Target, the bacillithiol system redox-active protein YtxJ from Acidobacteriota: MPAEFKYLDTIEDFEELLEVSDERPVTVYKHSSTCGISAHLMEEMMAVDGKVNVVVVQRSRELSDHIARRSGIRHQSPQAFVFSGRKVRYQASHYAIDPSEINKNLKK

Starting nanobody, numbered sequentially along the chain: QVQLQESGGGLVQAGGSLRLSCAASGGTSHIMAMAWFRQAPGKAREFAAGILILVPTTDYEDSVKGRFTISRDNAKNTMYLQMNSLKPEDTAVYYCAAIYIFSPDGRYAPEGYSYWGKGTQVTVSS

Backbone model:
């Protein structure tokens, strides 16, 4: 399934996405517009299967902080999550983010 | 809803230059990608150049590569297409397009974009 990128801007939309994770895994990608790693990583993220919900940290700071609290995982950027059953199935930051690992975690 | 307005078209001699502008207004913060498409008389609307908003990655149709440059001014919410070394084959209506949900597989097809300007005519004479 080809990648689809859409902004995720609000806490309400994130919580709705977590409800969806009860039925299928969901991908959240926190992007930093001031980080050079993010430019290269965005190109690699095109290999992720299906929807990639993009949080721009500089634009959606409240949402970014909420994700850290809700997941129990320290904020970093760039940072990628796969949520399933409202829990973190996969998390990585910076150059540890690997689209093939994301795809494996989408198929479980 | 985002609204798009093209400008800068006109008549130009072969070898000349034009700069197209696409001003975006409305829900511009949700735009993930923008592109220029062109439609020559009697032909389908075809991708010319595209830009990602999140990361300023650009892409070009082969026949315009090296001659056209796409850029964006985030402060003005305006996309530009600098067209140099124009050829009669570049004669077309040029359309600005935008999308909130970006798919790399759809980036070259009109169906991959939801929002469109009305177009601006570019005519390149011999």
């Amino acid at each position: 399934m080809p990648a689809e990128f859409k902004y995720l801007d609000t806490i309400e939309d994130f919580e709705e996405l977590l409800e969806v994770s009860d039925e299928r895994p969901v991908t959240v990608y926190k992007h930093s517009s001031t980080c050079g790693i993010s430019a290269h990583l965005m190109e690699e993220m095109m290999a992720v299967d299906g929807k990639v919900n993009v949080v721009v940290v500089q634009r959606s700071r409240e949402l970014s902080d909420h994700i850290a609290r809700r997941s129990g995982i320290r904020h970093q950027s760039p940072q990628a999550f796969v949520f399933s059953g409202r829990k973190v199935r996969y998390q990585a930051s910076h150059y540890a983010i690997d689209p093939s690992e994301i795809n494996k975690n989408l198929k479980k | 809803q985002v609204q798009l307005q093209e400008s800068g078209g006109g008549l130009v001699q072969a070898g000349g230059s034009l700069r197209l502008s696409c001003a975006a207004s409305g829900g511009t913060s949700h735009i993930m990608a923008m592109a220029w498409f062109r439609q020559a008389p009697g032909k389908a609307r075809e991708f010319a150049a595209g830009i990602l908003i999140l990361v300023p990655t650009t892409d070009y149709e082969d026949s315009v590569k090296g001659r056209f440059t796409i850029s964006r001014d985030n402060a003005k919410n305006t996309m530009y297409l600098q067209m140099n070394s124009l050829k009669p084959e570049d004669t077309a209506v040029y359309y600005c397009a935008a999308i909130y949900i970006f798919s790399p597989d759809g980036r070259y097809a009109p169906e991959g974009y939801s929002y469109w300007g009305k177009g601006t005519q570019v005519t390149v004479s011999s």

Everything said here about structures and binding comes from computational prediction, not measurement.

## Design 1

Leu54Ile/Asp105Trp was a much poorer predicted binder than the starting nanobody, which served as the reference. In the reference, Leu54 of CDR2 lay against the target's Tyr7, His31 and Met42, while Asp105 of CDR3 only grazed the target's Pro2. The variant had no reliable pose, so the effects of a reshaped side chain at 54 and a bulky ring at 105 could not be separated.

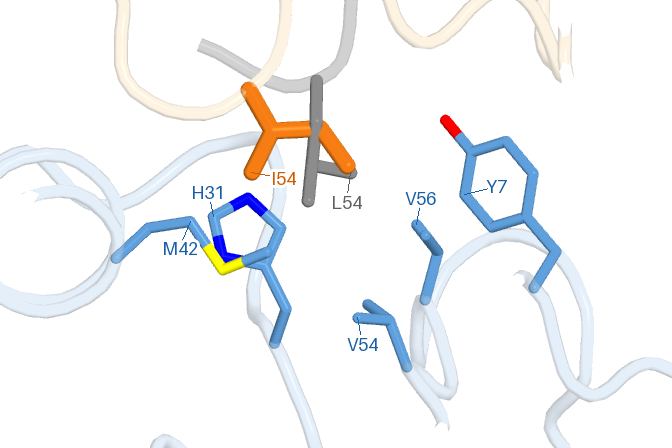
Leu54Ile near the target's Tyr7, His31 and Met42, with the old side chain in gray, the new one in orange and target residues in blue. The close-ups each come from a single predicted structure, whose polar contacts are dashed; the text counts only contacts that most of the models share.

## Design 2

Leu52Gly/Tyr100Phe also gave a far poorer predicted binder. Leu52 in CDR2 had made only slight contact with the target's Met46, as had Tyr100 in CDR3 with the target's Phe5 and Lys6. The variant could not be placed with confidence. Such marginal contacts do not explain this, though a flexible glycine or a missing hydroxyl might have unsettled the loops.

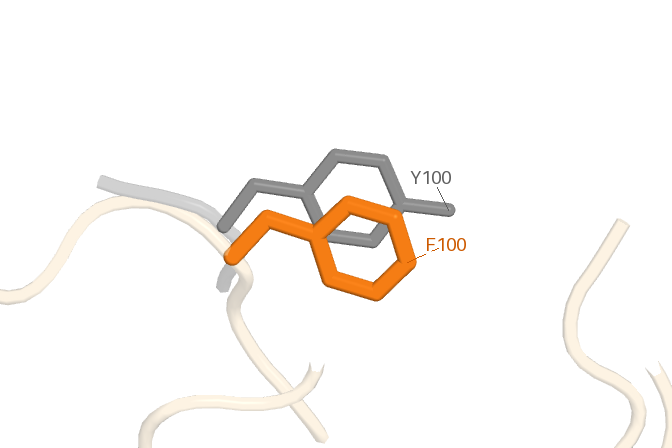
Tyr100Phe, with no target residue close enough to be drawn.

## Design 3

With Leu54Met/Pro104Ser, the nanobody became a poorer predicted binder. Met54 kept the target's Tyr7 and His31, exchanged Met42 for Val56 and added a backbone hydrogen bond to His31. In CDR3, Pro104 had rested on the target's Ala3, Phe5 and Met46, whereas serine only hydrogen-bonded to the Ala3 backbone. The binder's Phe102 also left the Phe5 side chain, and its Ser103 lost a hydrogen bond to Ala3. The new polar contacts may not have repaid the lost nonpolar packing.

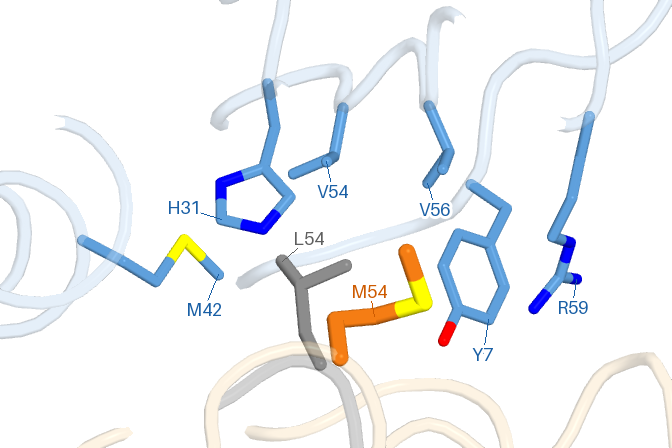
Leu54Met among target residues including Tyr7, His31, Met42 and Val56.

## Design 4

Ser29Lys/Leu54Val was a poorer predicted binder than the reference. Position 29 in CDR1 kept its hydrogen bond to the target's Arg59, which used the backbone, although lysine brought a positive charge near that arginine. The binder's new Val54 retained the target's Tyr7 and His31 and gained a backbone hydrogen bond to His31, but no longer reached Met42. Either the charge or the shorter side chain could have been responsible.

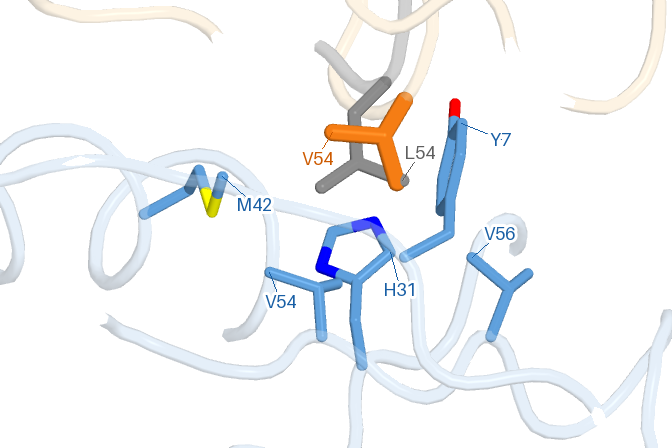
Leu54Val beside the target's Tyr7, His31 and Met42.

## Design 5

A poorer predicted binder came from Ile31Tyr/Ile53Val. Tyr31 in CDR1 preserved the backbone hydrogen bond to the target's Tyr7, and Val53 in CDR2 brushed Tyr7 as isoleucine had. Nearby, the binder's His30 settled against the target's Arg59 while Ser29 lost its hydrogen bond to that residue, suggesting a small, unhelpful shift of CDR1.

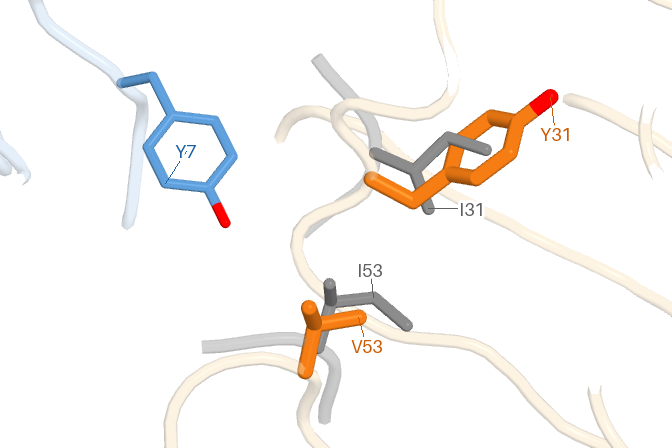
Ile31Tyr and Ile53Val with the target's Tyr7.

## Design 6

Leu54Ile/Pro104Gly made a poorer predicted binder. Ile54 kept leucine's contacts with the target's Tyr7, His31 and Met42 and added a backbone hydrogen bond to His31. Gly104, lacking a side chain, gave up the target's Phe5 and Met46 and hardly met Ala3. The visible loss was thus at 104, where glycine may also have loosened the loop, but neither mutation was tested alone.

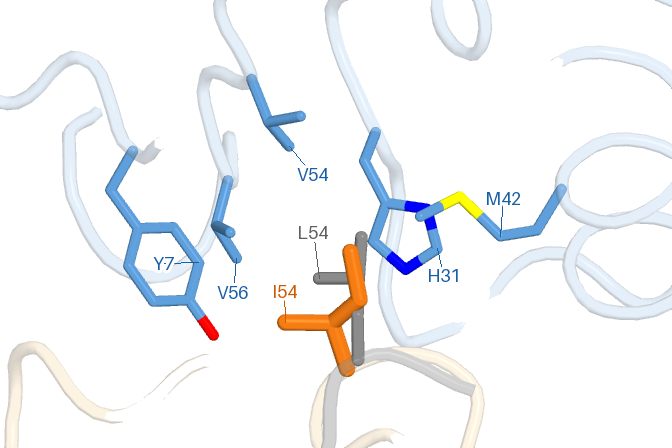
Leu54Ile with the target's Tyr7, His31 and Met42.

## Design 7

Leu52Tyr/Ile101Pro was a much poorer predicted binder. Tyr52 made fuller contact with the target's Met46 than leucine had, and Pro101 in CDR3 still lay on the target's Glu4 and Lys6. However, the binder's Ser103 lost its hydrogen bond to the Ala3 backbone. These modest changes hardly account for the drop. Proline may have strained the backbone beside Phe102, which paired with a target strand at Phe5.

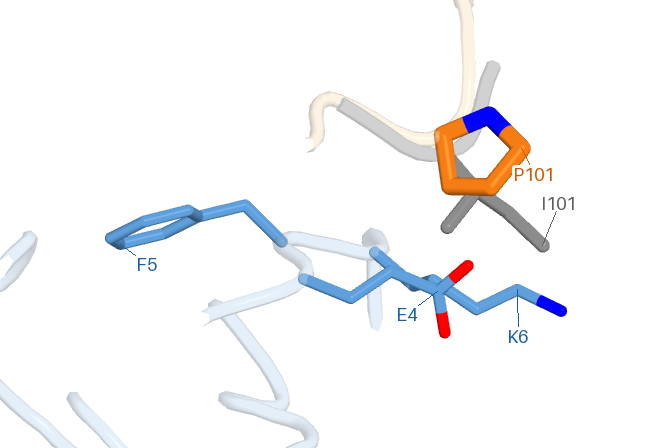
Ile101Pro beside the target's Glu4, Phe5 and Lys6.

## Design 8

Ile101Arg/Phe102Glu produced a far poorer predicted binder. In the reference, Ile101 rested on the target's Glu4 and Lys6, and Phe102 covered Phe5 and Met46 as well as bonding backbone to backbone with Phe5. No trustworthy pose emerged for the variant. Glutamate would be costly to bury against such nonpolar residues, and arginine might have been repelled by Lys6 despite the neighboring Glu4.

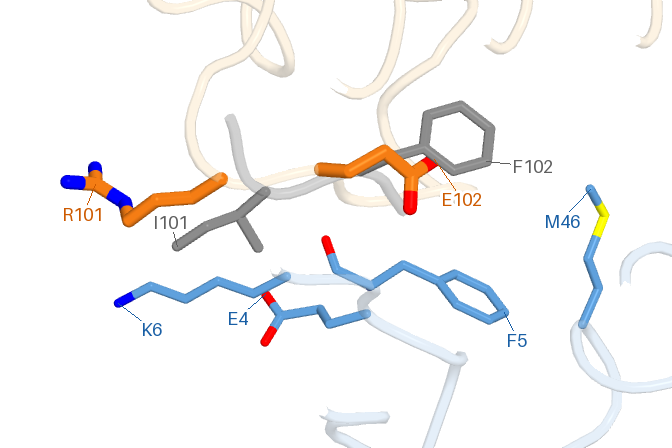
Ile101Arg and Phe102Glu laid onto the reference pose, with the target's Glu4, Phe5, Lys6 and Met46.

## Design 9

Ser29Asp/Tyr100Leu was a poorer predicted binder. Asp29 kept the backbone hydrogen bond to the target's Arg59, but no salt bridge appeared despite their opposite charges. Leu100 stayed as peripheral to the target's Phe5 and Lys6 as tyrosine had been. The binder's Ile31 lost its backbone hydrogen bond to the target's Tyr7, so the cost may have been indirect.

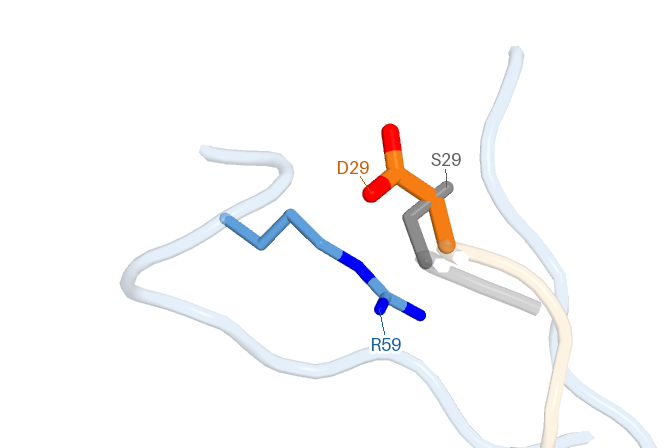
Ser29Asp next to the target's Arg59.

## Design 10

Combining Ser29Tyr/Leu54Ala gave a much poorer predicted binder, and its position on the target was uncertain. Alanine was probably too small to replace leucine against the target's Tyr7, His31 and Met42. The large tyrosine near the target's Arg59 may have contributed too.

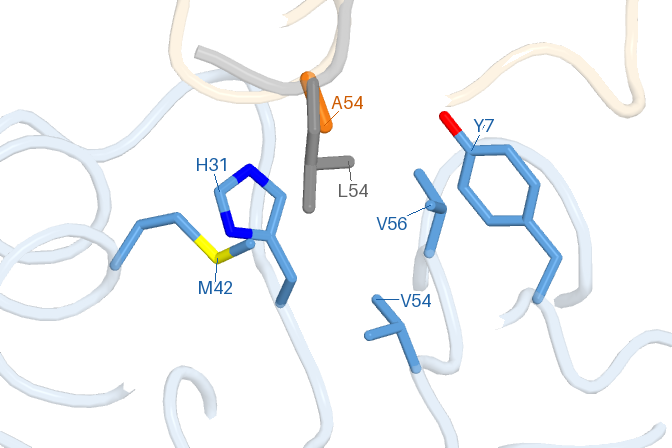
Leu54Ala laid onto the reference pose, with the target's Tyr7, His31 and Met42.

## Design 11

Thr57Ser/Pro104Val was a better predicted binder and became the reference. In CDR2, Thr57 had only skimmed the target's helical Glu43, whereas Ser57 hydrogen-bonded to it. Val104 gave up the target's Phe5 but stayed against Ala3 and Met46, and it formed a backbone-to-backbone hydrogen bond with Ala3 as the binder's Ser103 lost its bond there.

Unlike proline, valine has a backbone NH to donate, and unlike serine or glycine, it offers a substantial nonpolar side chain. That combination plausibly suited the site, though the gain could also have come from Ser57. In this model, the binder's Leu54 also reached the target's Val56, and its Met32 reached the target's Val54.

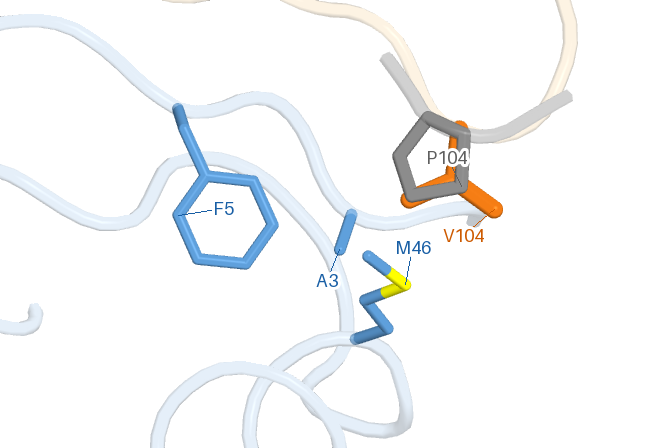
Pro104Val with the target's Ala3, Phe5 and Met46.

## Design 12

Against the new reference, Ser29Leu/Leu54Thr was a far poorer predicted binder. Leu29 retained the backbone hydrogen bond to the target's Arg59. Thr54 replaced leucine's packing on the target's Tyr7, His31, Met42 and Val56 with a hydrogen bond to Tyr7, and the binder's Ile31 lost its own bond to Tyr7. A small polar residue seemed a weak match for this largely nonpolar patch.

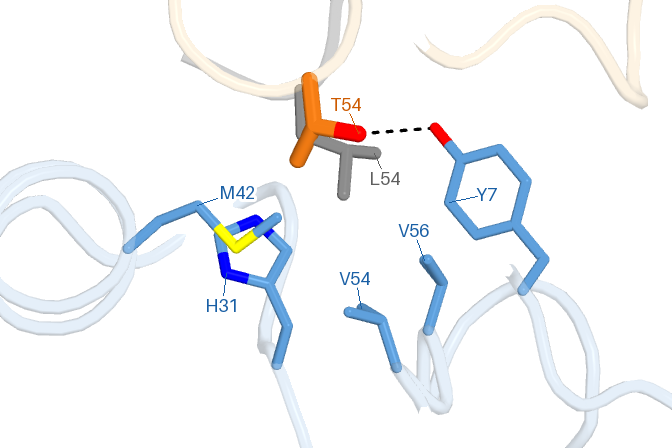
Leu54Thr among the target's Tyr7, His31, Met42 and Val56.

## Design 13

Leu54Ala/Tyr100Gln yielded a much poorer predicted binder. Ala54 made backbone hydrogen bonds to the target's Tyr7 and His31 but packed only against Tyr7. Gln100 merely grazed the target's Phe5, and the binder's Ile31 again lost its bond to Tyr7. As in earlier designs, extra hydrogen bonds at 54 did not appear to substitute for leucine's fit.

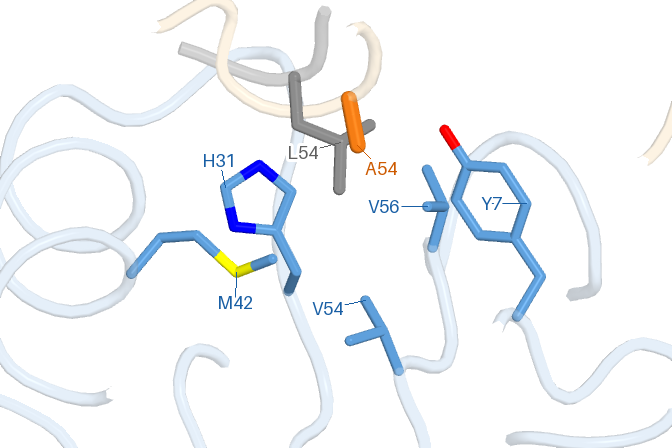
Leu54Ala with the target's Tyr7, His31, Met42 and Val56.

## Design 14

Ser29Asp/Met32Tyr was a far poorer predicted binder, for which no dependable pose was found. In the reference, Met32 of CDR1 nestled against the target's Phe5, Lys6, Tyr7 and Val54, where a rigid ring may not have fitted. Asp29, near the target's Arg59, had been compatible with a pose in design 9. That pointed toward Tyr32, although the accompanying mutations differed.

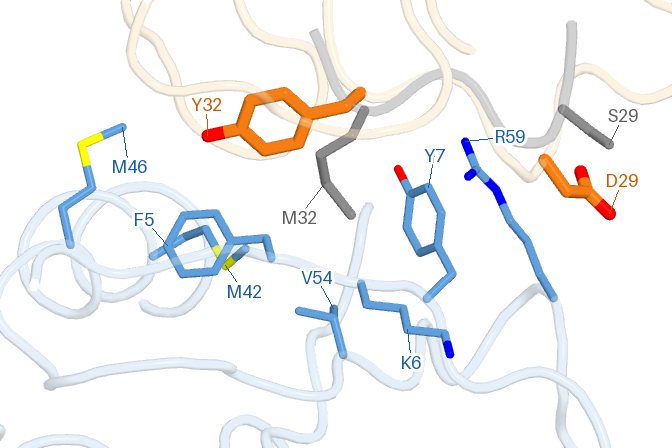
Ser29Asp and Met32Tyr with target residues including Phe5, Lys6, Tyr7, Val54 and Arg59.

## Design 15

Tyr100Phe/Ile101Tyr resulted in a much poorer predicted binder. Phe100 lost tyrosine's faint contact with the target's Phe5 and Lys6, while Tyr101 lay on Glu4 and Lys6 as isoleucine had. The binder's His30 gained packing on the target's Asp9, and its Met32 left the target's Val54. The contacts do not explain so large a decline.

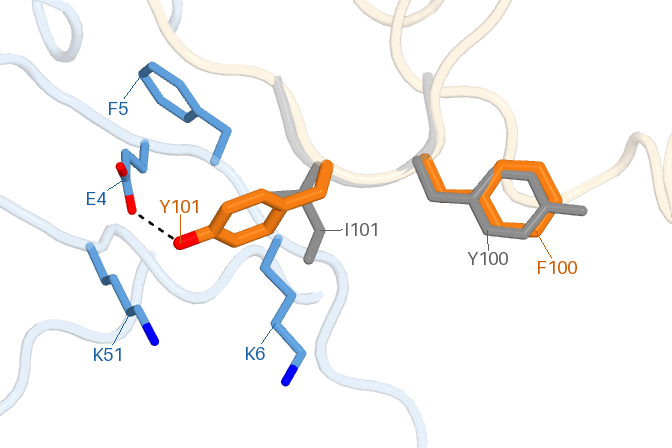
Tyr100Phe and Ile101Tyr near the target's Glu4, Phe5 and Lys6.

## Design 16

Leu52Met/Val55Ala was a better predicted binder and replaced the reference. Leu52 had only brushed the target's Met42 and Met46, whereas Met52 packed against Phe5 and Met42. Ala55 kept the target's Met42 but released Ala39, and the binder's Phe102 stopped packing on Phe5 while keeping its backbone bond. Flexible methionine may have reached between the target's strand and helix in a way that leucine, glycine and tyrosine could not, perhaps with room provided by the smaller Ala55.

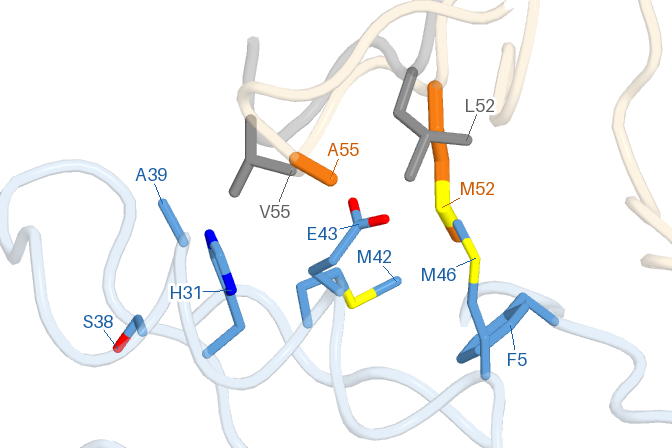
Leu52Met and Val55Ala with target residues including Phe5, Ala39, Met42 and Met46.

## What the predictions favor

The best design carried Leu52Met/Val55Ala/Thr57Ser/Pro104Val. It was a far better predicted binder than the start, with a confidently modelled interface.

Final sequence: QVQLQESGGGLVQAGGSLRLSCAASGGTSHIMAMAWFRQAPGKAREFAAGIMILAPSTDYEDSVKGRFTISRDNAKNTMYLQMNSLKPEDTAVYYCAAIYIFSVDGRYAPEGYSYWGKGTQVTVSS

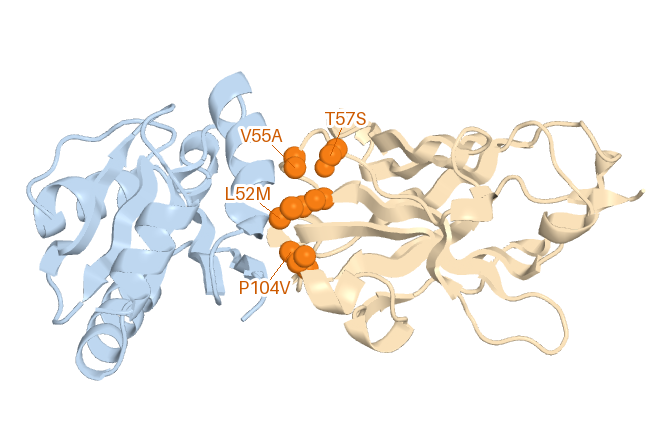
The final complex, with the target in pale blue, the binder in pale orange and side chains that differ from the start as orange spheres.

Because mutations came in pairs, preferences at single positions remain inferences. The predictions favor a binder that hydrogen-bonds along the target's strand from Ala3 to Tyr7, using the backbones of Val104, Phe102 and Ile31, with Ile101 lying over the target's Glu4 and Lys6. The adjoining nonpolar surface appears to want medium-sized hydrophobic side chains: Met32 against Phe5 and Tyr7, Met52 against Phe5 and Met42, Leu54 against Tyr7, His31, Met42 and Val56, and Val104 against Ala3 and Met46. A small residue suffices at binder position 55. Around the rim, the binder's Ser57, His30 and Ser29 backbone supply hydrogen bonds to the target's Glu43, Asp9 and Arg59, respectively.

The predictions argue against trading nonpolar packing for hydrogen bonds, especially with small or polar residues at binder positions 54 and 104. They also discourage a bulky ring at 32, a proline at 101 and charges at 101 and 102. Every design that replaced the binder's Ser29, Leu54, Tyr100 or Ile101 was a poorer predicted binder, so these are best retained, even Tyr100, which scarcely met the target.